Interviewer: A tyrosine on a helix, with two tryptophans nearby, marks this site on an Asgard group pyridoxamine 5'-phosphate oxidase N-terminal domain-containing protein.

The target is: MKCMKIEDVIDYFKTQPLMYLATIDGDKPKVRPMTLIYHKDTCWFVSIAGRKKIKELEANSFVEFAINPQDREDMSTIRGTGKTILIDDAEIRQDLANAIPWFDGYWESAEDPRFYLYKIDLEKISVQIPVKRDIHIFDLKTGDTEIKSE

The starting nanobody is: EVQLVESGGGLVEAGGSLRLSCVASGLEDNDLAMAWFRQVPGQEREFVSHIPWRGRSAYYADSVKGRFTISRDNAKNAMYLQMNELKPDDTAVYYCAADEDAMGTYDNPGAYDFWGQGTQVTVSS

Predicted starting complex, target first:
Amino acid sequence: MKCMKIEDVIDYFKTQPLMYLATIDGDKPKVRPMTLIYHKDTCWFVSIAGRKKIKELEANSFVEFAINPQDREDMSTIRGTGKTILIDDAEIRQDLANAIPWFDGYWESAEDPRFYLYKIDLEKISVQIPVKRDIHIFDLKTGDTEIKSE
Amino acid sequence: EVQLVESGGGLVEAGGSLRLSCVASGLEDNDLAMAWFRQVPGQEREFVSHIPWRGRSAYYADSVKGRFTISRDNAKNAMYLQMNELKPDDTAVYYCAADEDAMGTYDNPGAYDFWGQGTQVTVSS
Repeated sequence: MKCMKIEDVIDYFKTQPLMYLATIDGDKPKVRPMTLIYHKDTCWFVSIAGRKKIKELEANSFVEFAINPQDREDMSTIRGTGKTILIDDAEIRQDLANAIPWFDGYWESAEDPRFYLYKIDLEKISVQIPVKRDIHIFDLKTGDTEIKSE
Repeated sequence: EVQLVESGGGLVEAGGSLRLSCVASGLEDNDLAMAWFRQVPGQEREFVSHIPWRGRSAYYADSVKGRFTISRDNAKNAMYLQMNELKPDDTAVYYCAADEDAMGTYDNPGAYDFWGQGTQVTVSS
């Protein structure tokens, strides 16, 4: 039987799945559905100027997201934790604008002041393994893997 | 709070046409992604069509391509679905959906926080 590896989770990220992204608004959690973008070994998401999450992330950059793969039997709930970084670099913004096939539906160009690009500096990823009833935890800062029973 | 109200459903013979409308209210910003889904009792909601804010790109389920056209009028906070060449298989409750961030995941009903009450479309043979 194939062991779950971090590469299996990253391969799923390449499908640009729906994630529920949690942010902090003062002492209250907030969550909304978003598109996870995987590009050049990095997770990203985008927003439009004026969204409430922008001020939330400015005040507190810590996030958690959850993904629930619908058609997989080898993995279920994926969680990621980390910090967001707002990207102002023109070359990175243009690279992401080119990589996002639906970009032109929302912004004129990578220079559009309403285009908000966030990098997720991931710290940990966990994935639940339904058949074995295990949770695999990948610490992205140390490279350690931990397996816990449900 | 965002509220969505559909209209334009009804009974039509196969081969006929209908135009659905969805009017949004309670918007803080005008930049909402919008979509149509449909549901037959006992089945999951099925993606029909999606329109981004700018309206230059439209996305369709394969089953409706070439027959349905989605459009929007941002001045009226409205979205439309022109349904031509209707088939009995198009019979369903049609739902308007919207979200601030339903961009790349536009065909997933979980991507949308706001939903209308639905309008029935019935296509007789």

How do they meet?

Designer: Every structure and outcome here is a computational prediction, with nothing measured in a laboratory. Numbering runs sequentially along each chain, without an antibody scheme. The binder's CDR2 gathers around that tyrosine, target Y106. Acidic residues in CDR1 and CDR3 face target R51, K52 and K53, and CDR3 also hydrogen-bonds to target T35 on a strand.

Interviewer: What comes of H50→F/G104→D, in CDR2 and CDR3?

Designer: The pair scores far below the start and is dropped. Phenylalanine cannot keep histidine's hydrogen bond to target Y106. The aspartate bonds to target T35 and W102, but binder T105 loses its hold on T35. Either substitution could be responsible.

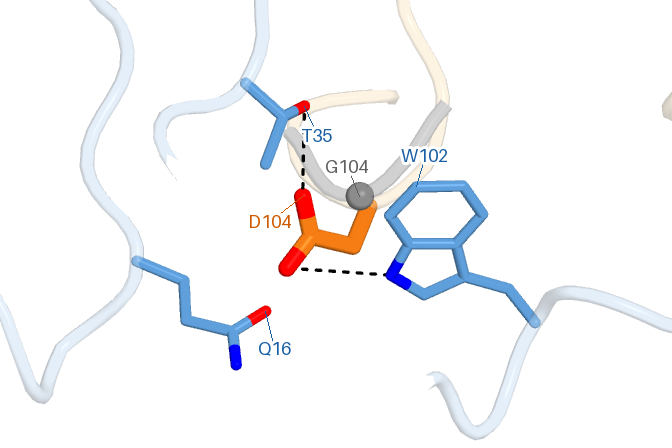
G104→D near target Q16, T35 and W102, with the old residue gray, the new orange and the target blue. The close-ups each come from a single predicted structure, whose polar contacts are dashed; only those that persist from model to model count as bonds in the text.

Interviewer: And P52→L/G104→I/T105→M, in the same loops?

Designer: That is predicted to diminish binding, so the start stays. The pose shifts, with leucine against target I48 and Y106, isoleucine against P33 and M34, and methionine against W102. Both CDR3 positions lose their hydrogen bonds to target T35, and the hydrophobic packing apparently fails to compensate.

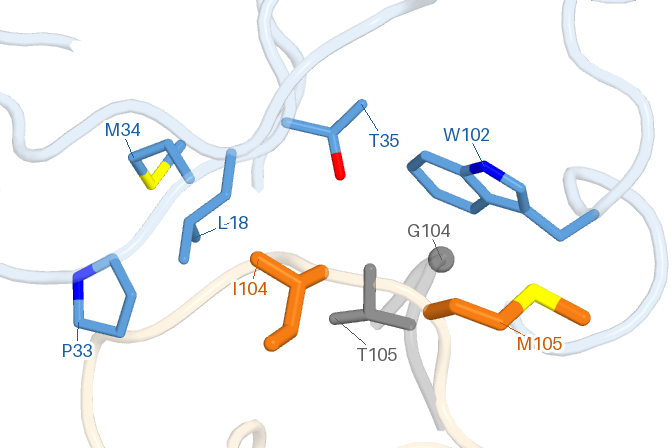
T105→M/G104→I near target L18, P33, M34, T35 and W102, with the old binder laid onto the new pose.

Interviewer: What about D113→R, a charge reversal late in CDR3?

Designer: It is predicted to boost binding and becomes the current lead. Both side chains rest against target P33. Elsewhere, binder W53 gains a hydrogen bond to the backbone of target Y106, and binder D101 a salt bridge with target R51. The benefit may be indirect, since the local contact does not explain it.

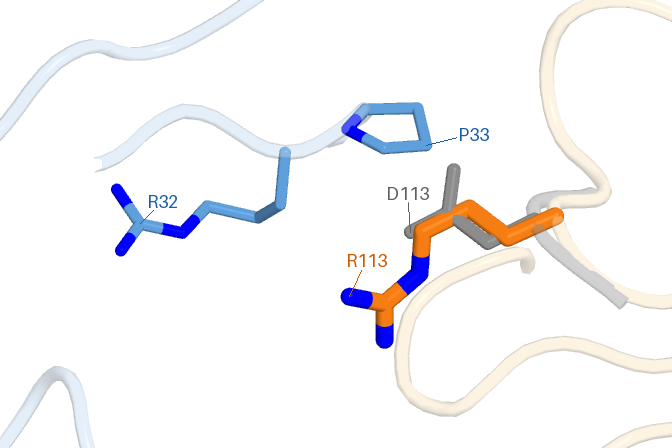
D113→R beside target R32 and P33.

Interviewer: How does A102→P in CDR3 fare?

Designer: It scores about level with the current lead and is not kept. Alanine only grazes target T35, whereas proline's backbone hydrogen-bonds to it. However, binder W53 loses its contacts with target Y106 and R114, which may cancel the gain.

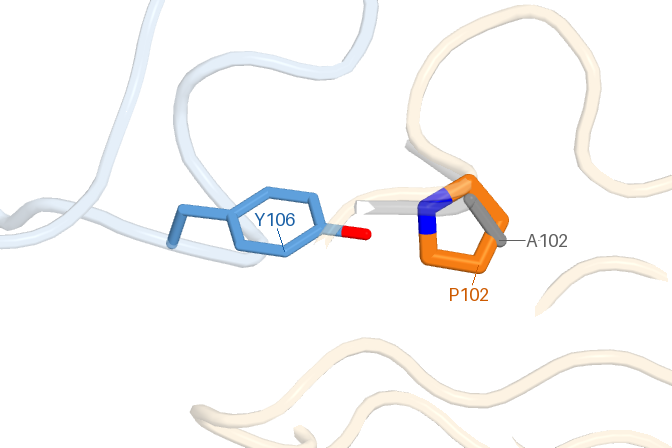
A102→P shown with target Y106.

Interviewer: And A102→G/T105→N, within that loop?

Designer: This step is favored by the calculation, and both substitutions carry forward. Glycine gains a backbone hydrogen bond to target T35. Asparagine preserves threonine's bonds to T35 and its packing against target L18, while adding bonds to the backbone of target Q16 and L18. Its amide seems well suited to these polar groups, though neither substitution is tested alone.

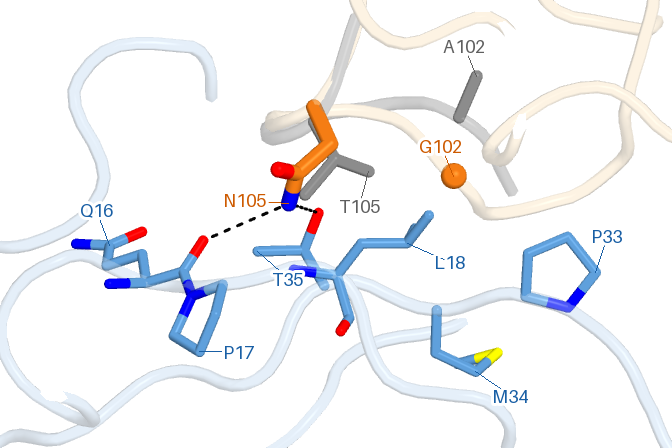
A102→G/T105→N among target Q16, L18, P33 and T35.

Interviewer: What happens with R54→L/G104→L/N105→Q, across CDR2 and CDR3?

Designer: The set is strongly disfavored by the calculation and discarded. Leucine 54 gives up arginine's salt bridge with target E108 and its bond to the backbone of target D104. Leucine 104 adds packing, but the longer glutamine loses the bonds to target T35 and L18, and binder G102 also lets go of T35. Crowding in CDR3 is a plausible cause.

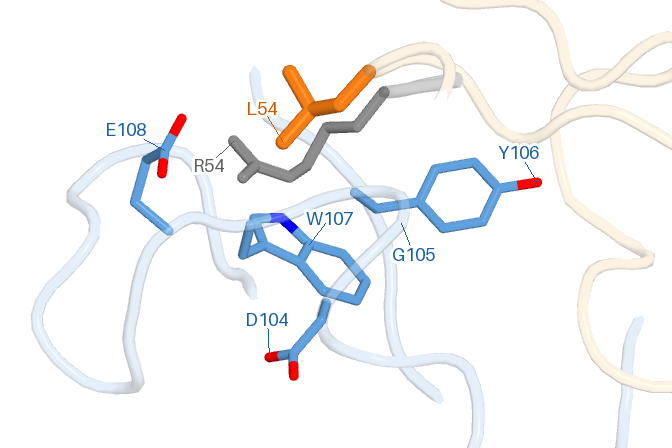
R54→L beside target residues D104 through E108.

Interviewer: What does N108→G do, further along CDR3?

Designer: It scores below the current lead, so asparagine stays. Only a faint contact with target L18 disappears, which hardly explains the result. Glycine may make the loop too flexible.

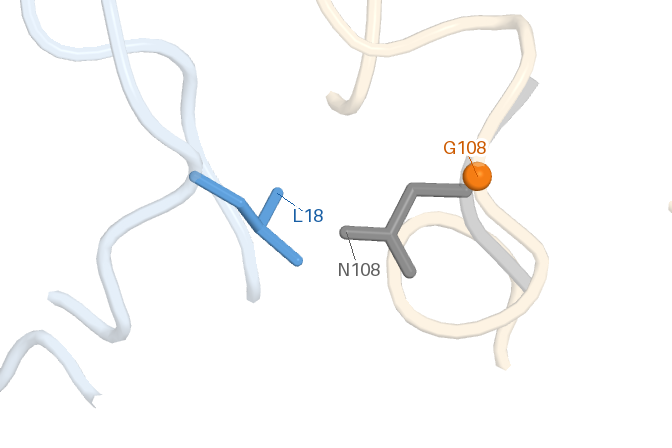
N108→G near target L18.

Interviewer: And glycine in CDR2, with S57→G?

Designer: Predicted binding is essentially unchanged, and serine is retained. It only brushes target D104, so losing that touch seems to cost little.

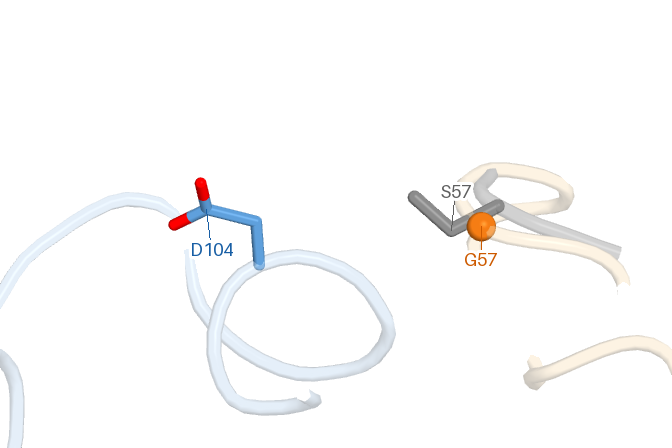
S57→G near target D104.

Interviewer: How about N30→L in CDR1?

Designer: The calculation has no clear preference, so the current lead stands. Asparagine has no stable contact, and leucine merely skims target R51, probably burying too little surface to matter.

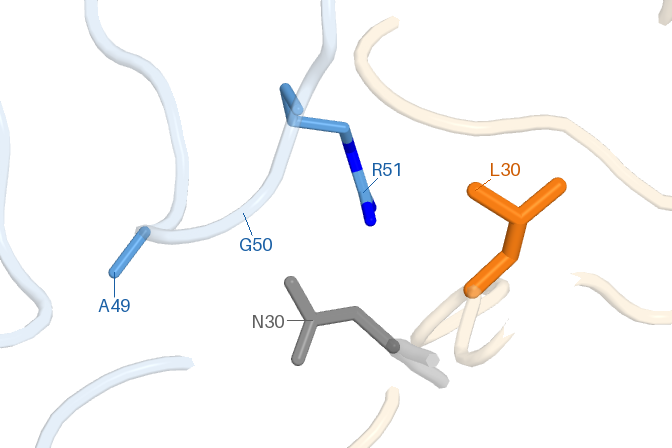
N30→L near target A49, G50 and R51.

Interviewer: What follows from Y59→H in CDR2?

Designer: It scores about the same and is left behind. A light touch on target W102 vanishes, as does the backbone hydrogen bond from binder G110 to target Y20, suggesting neither is decisive here.

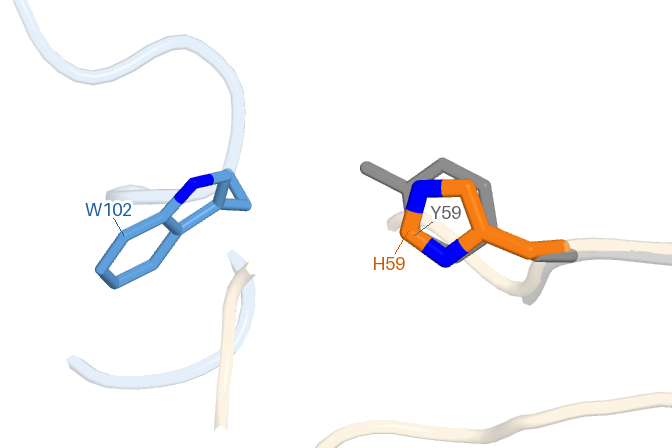
Y59→H near target W102.

Interviewer: And reversing a CDR1 charge, with D29→K?

Designer: That is neutral in the calculation, and aspartate remains. Although it pairs with target R51 in the starting design, in the current lead it only grazes target G50. Lysine finds no lasting partner, so there seems little to lose or gain.

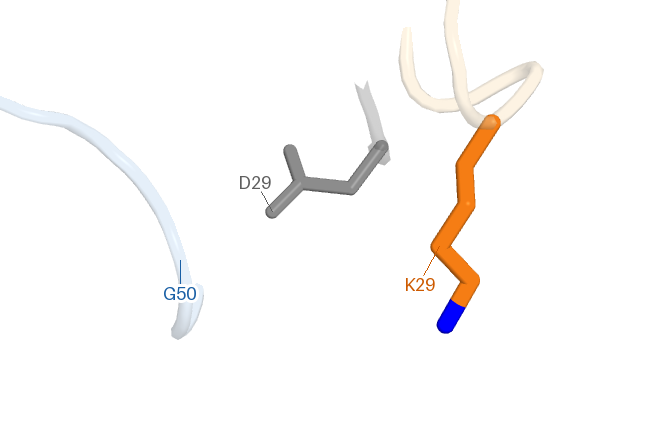
D29→K near target G50.

Interviewer: What does R54→F do by itself?

Designer: It scores roughly even and is not adopted. Arginine's hydrogen bonds and its salt bridge with target E108 give way to glancing contacts with target Y106, W107 and R114. Binder R56 picks up packing against E108, and CDR3 gains backbone hydrogen bonds, which may compensate. Even a richly connected residue can be replaceable.

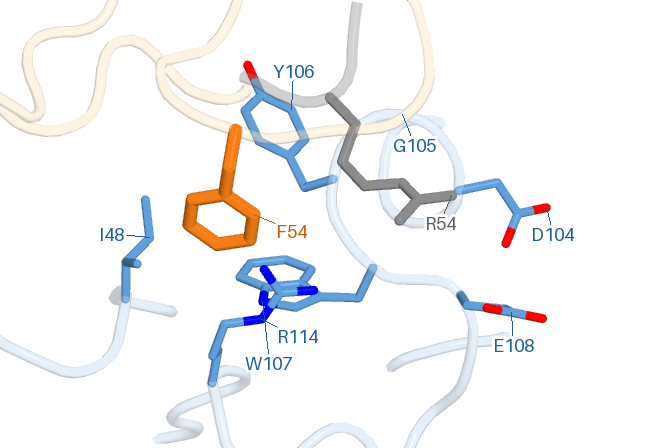
R54→F among target I48, Y106, W107, E108 and R114.

Interviewer: And L32→P/R54→N/Y106→F, one in each binder CDR?

Designer: Together they score above the current lead and replace it. Asparagine trades arginine's network for a hydrogen bond to the backbone of target Y106. Proline lightly touches target R51, and phenylalanine target Y106, where their predecessors have no stable contact. Binder E28, D29 and N30 gain contacts around target R51 and K52. Proline may help shape CDR1, but the credit cannot be divided.

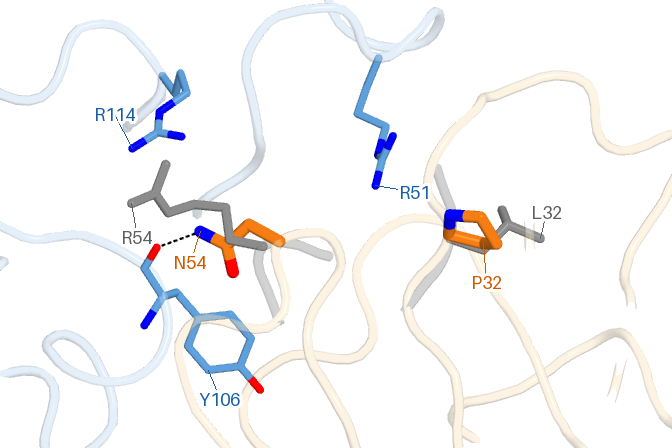
R54→N/L32→P near target R51, Y106 and R114, with the old binder laid onto the new pose.

Interviewer: How does R56→K in CDR2 compare?

Designer: Predicted binding holds steady, and arginine stays. Lysine loses the hydrogen bonds to the backbone of target D104 and W107 but forms a salt bridge with target E108, apparently an even exchange.

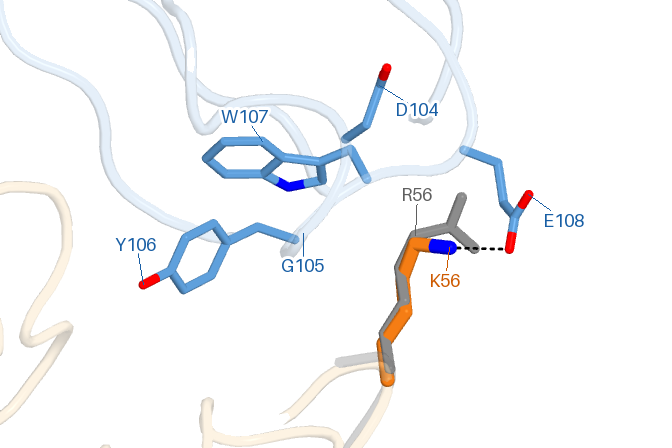
R56→K beside target residues D104 through E108.

Interviewer: And N54→D/R113→K?

Designer: The pair is predicted to diminish binding and is set aside. Aspartate swaps the bond to target Y106 for a salt bridge with target R114. Arginine 113 by now bonds to the backbone of target V31 and lies along R32 and P33, while lysine scarcely reaches V31. Losing arginine's broad, hydrogen-bonding guanidinium group may matter, though the step does not isolate it.

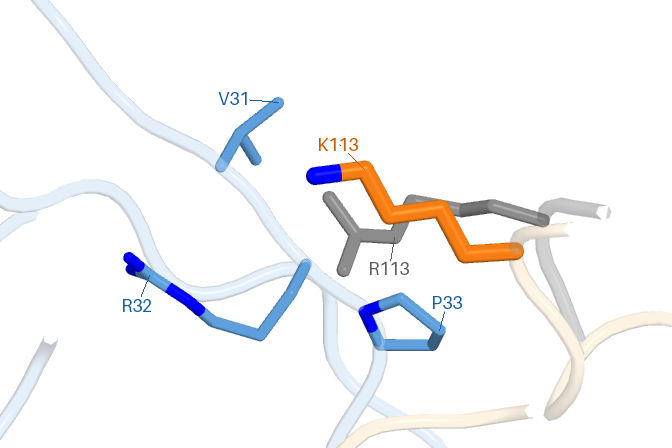
R113→K near target V31, R32 and P33.

Interviewer: Which design comes out best overall?

Designer: The one carrying L32→P/R54→N/A102→G/T105→N/Y106→F/D113→R. It scores far above the start, and its interface is confidently predicted.

Its sequence is: EVQLVESGGGLVEAGGSLRLSCVASGLEDNDPAMAWFRQVPGQEREFVSHIPWNGRSAYYADSVKGRFTISRDNAKNAMYLQMNELKPDDTAVYYCAADEDGMGNFDNPGAYRFWGQGTQVTVSS

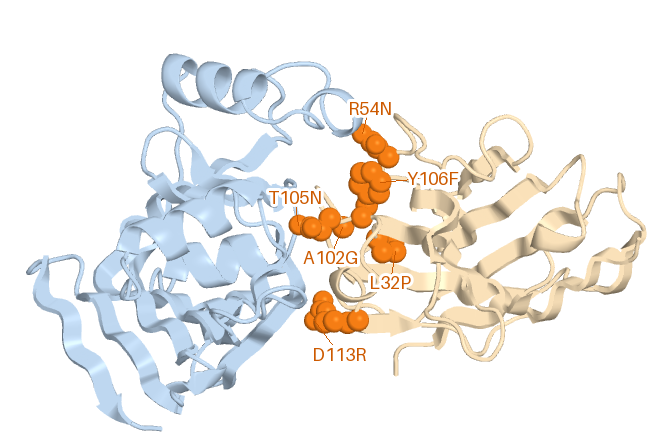
The final complex, target pale blue and binder pale orange, with side chains that differ from the start as orange spheres.

Interviewer: So what does this target want from a binder?

Designer: The predictions favor a CDR3 that hydrogen-bonds to target T35, with glycine at 102 alongside asparagine at 105, and arginine at 113 against target V31 through P33.

The modelled interface also rests on binder residues that are never varied. Hydrophobic M103 sits among target V46, I48, W102, Y106 and W107, while acidic E28, E100 and D101 meet the target's lysines and arginines. In CDR2, H50 hydrogen-bonds to target Y106 as P52 and W53 press against it. Position 56 accepts arginine or lysine, and 54 tolerates quite different side chains.

The calculations argue against glycine at binder 108, and against combinations that enlarge binder G104. Each of those combinations includes other substitutions, but all cost position 105 its hydrogen bonds to target T35, and none is rescued by its new packing.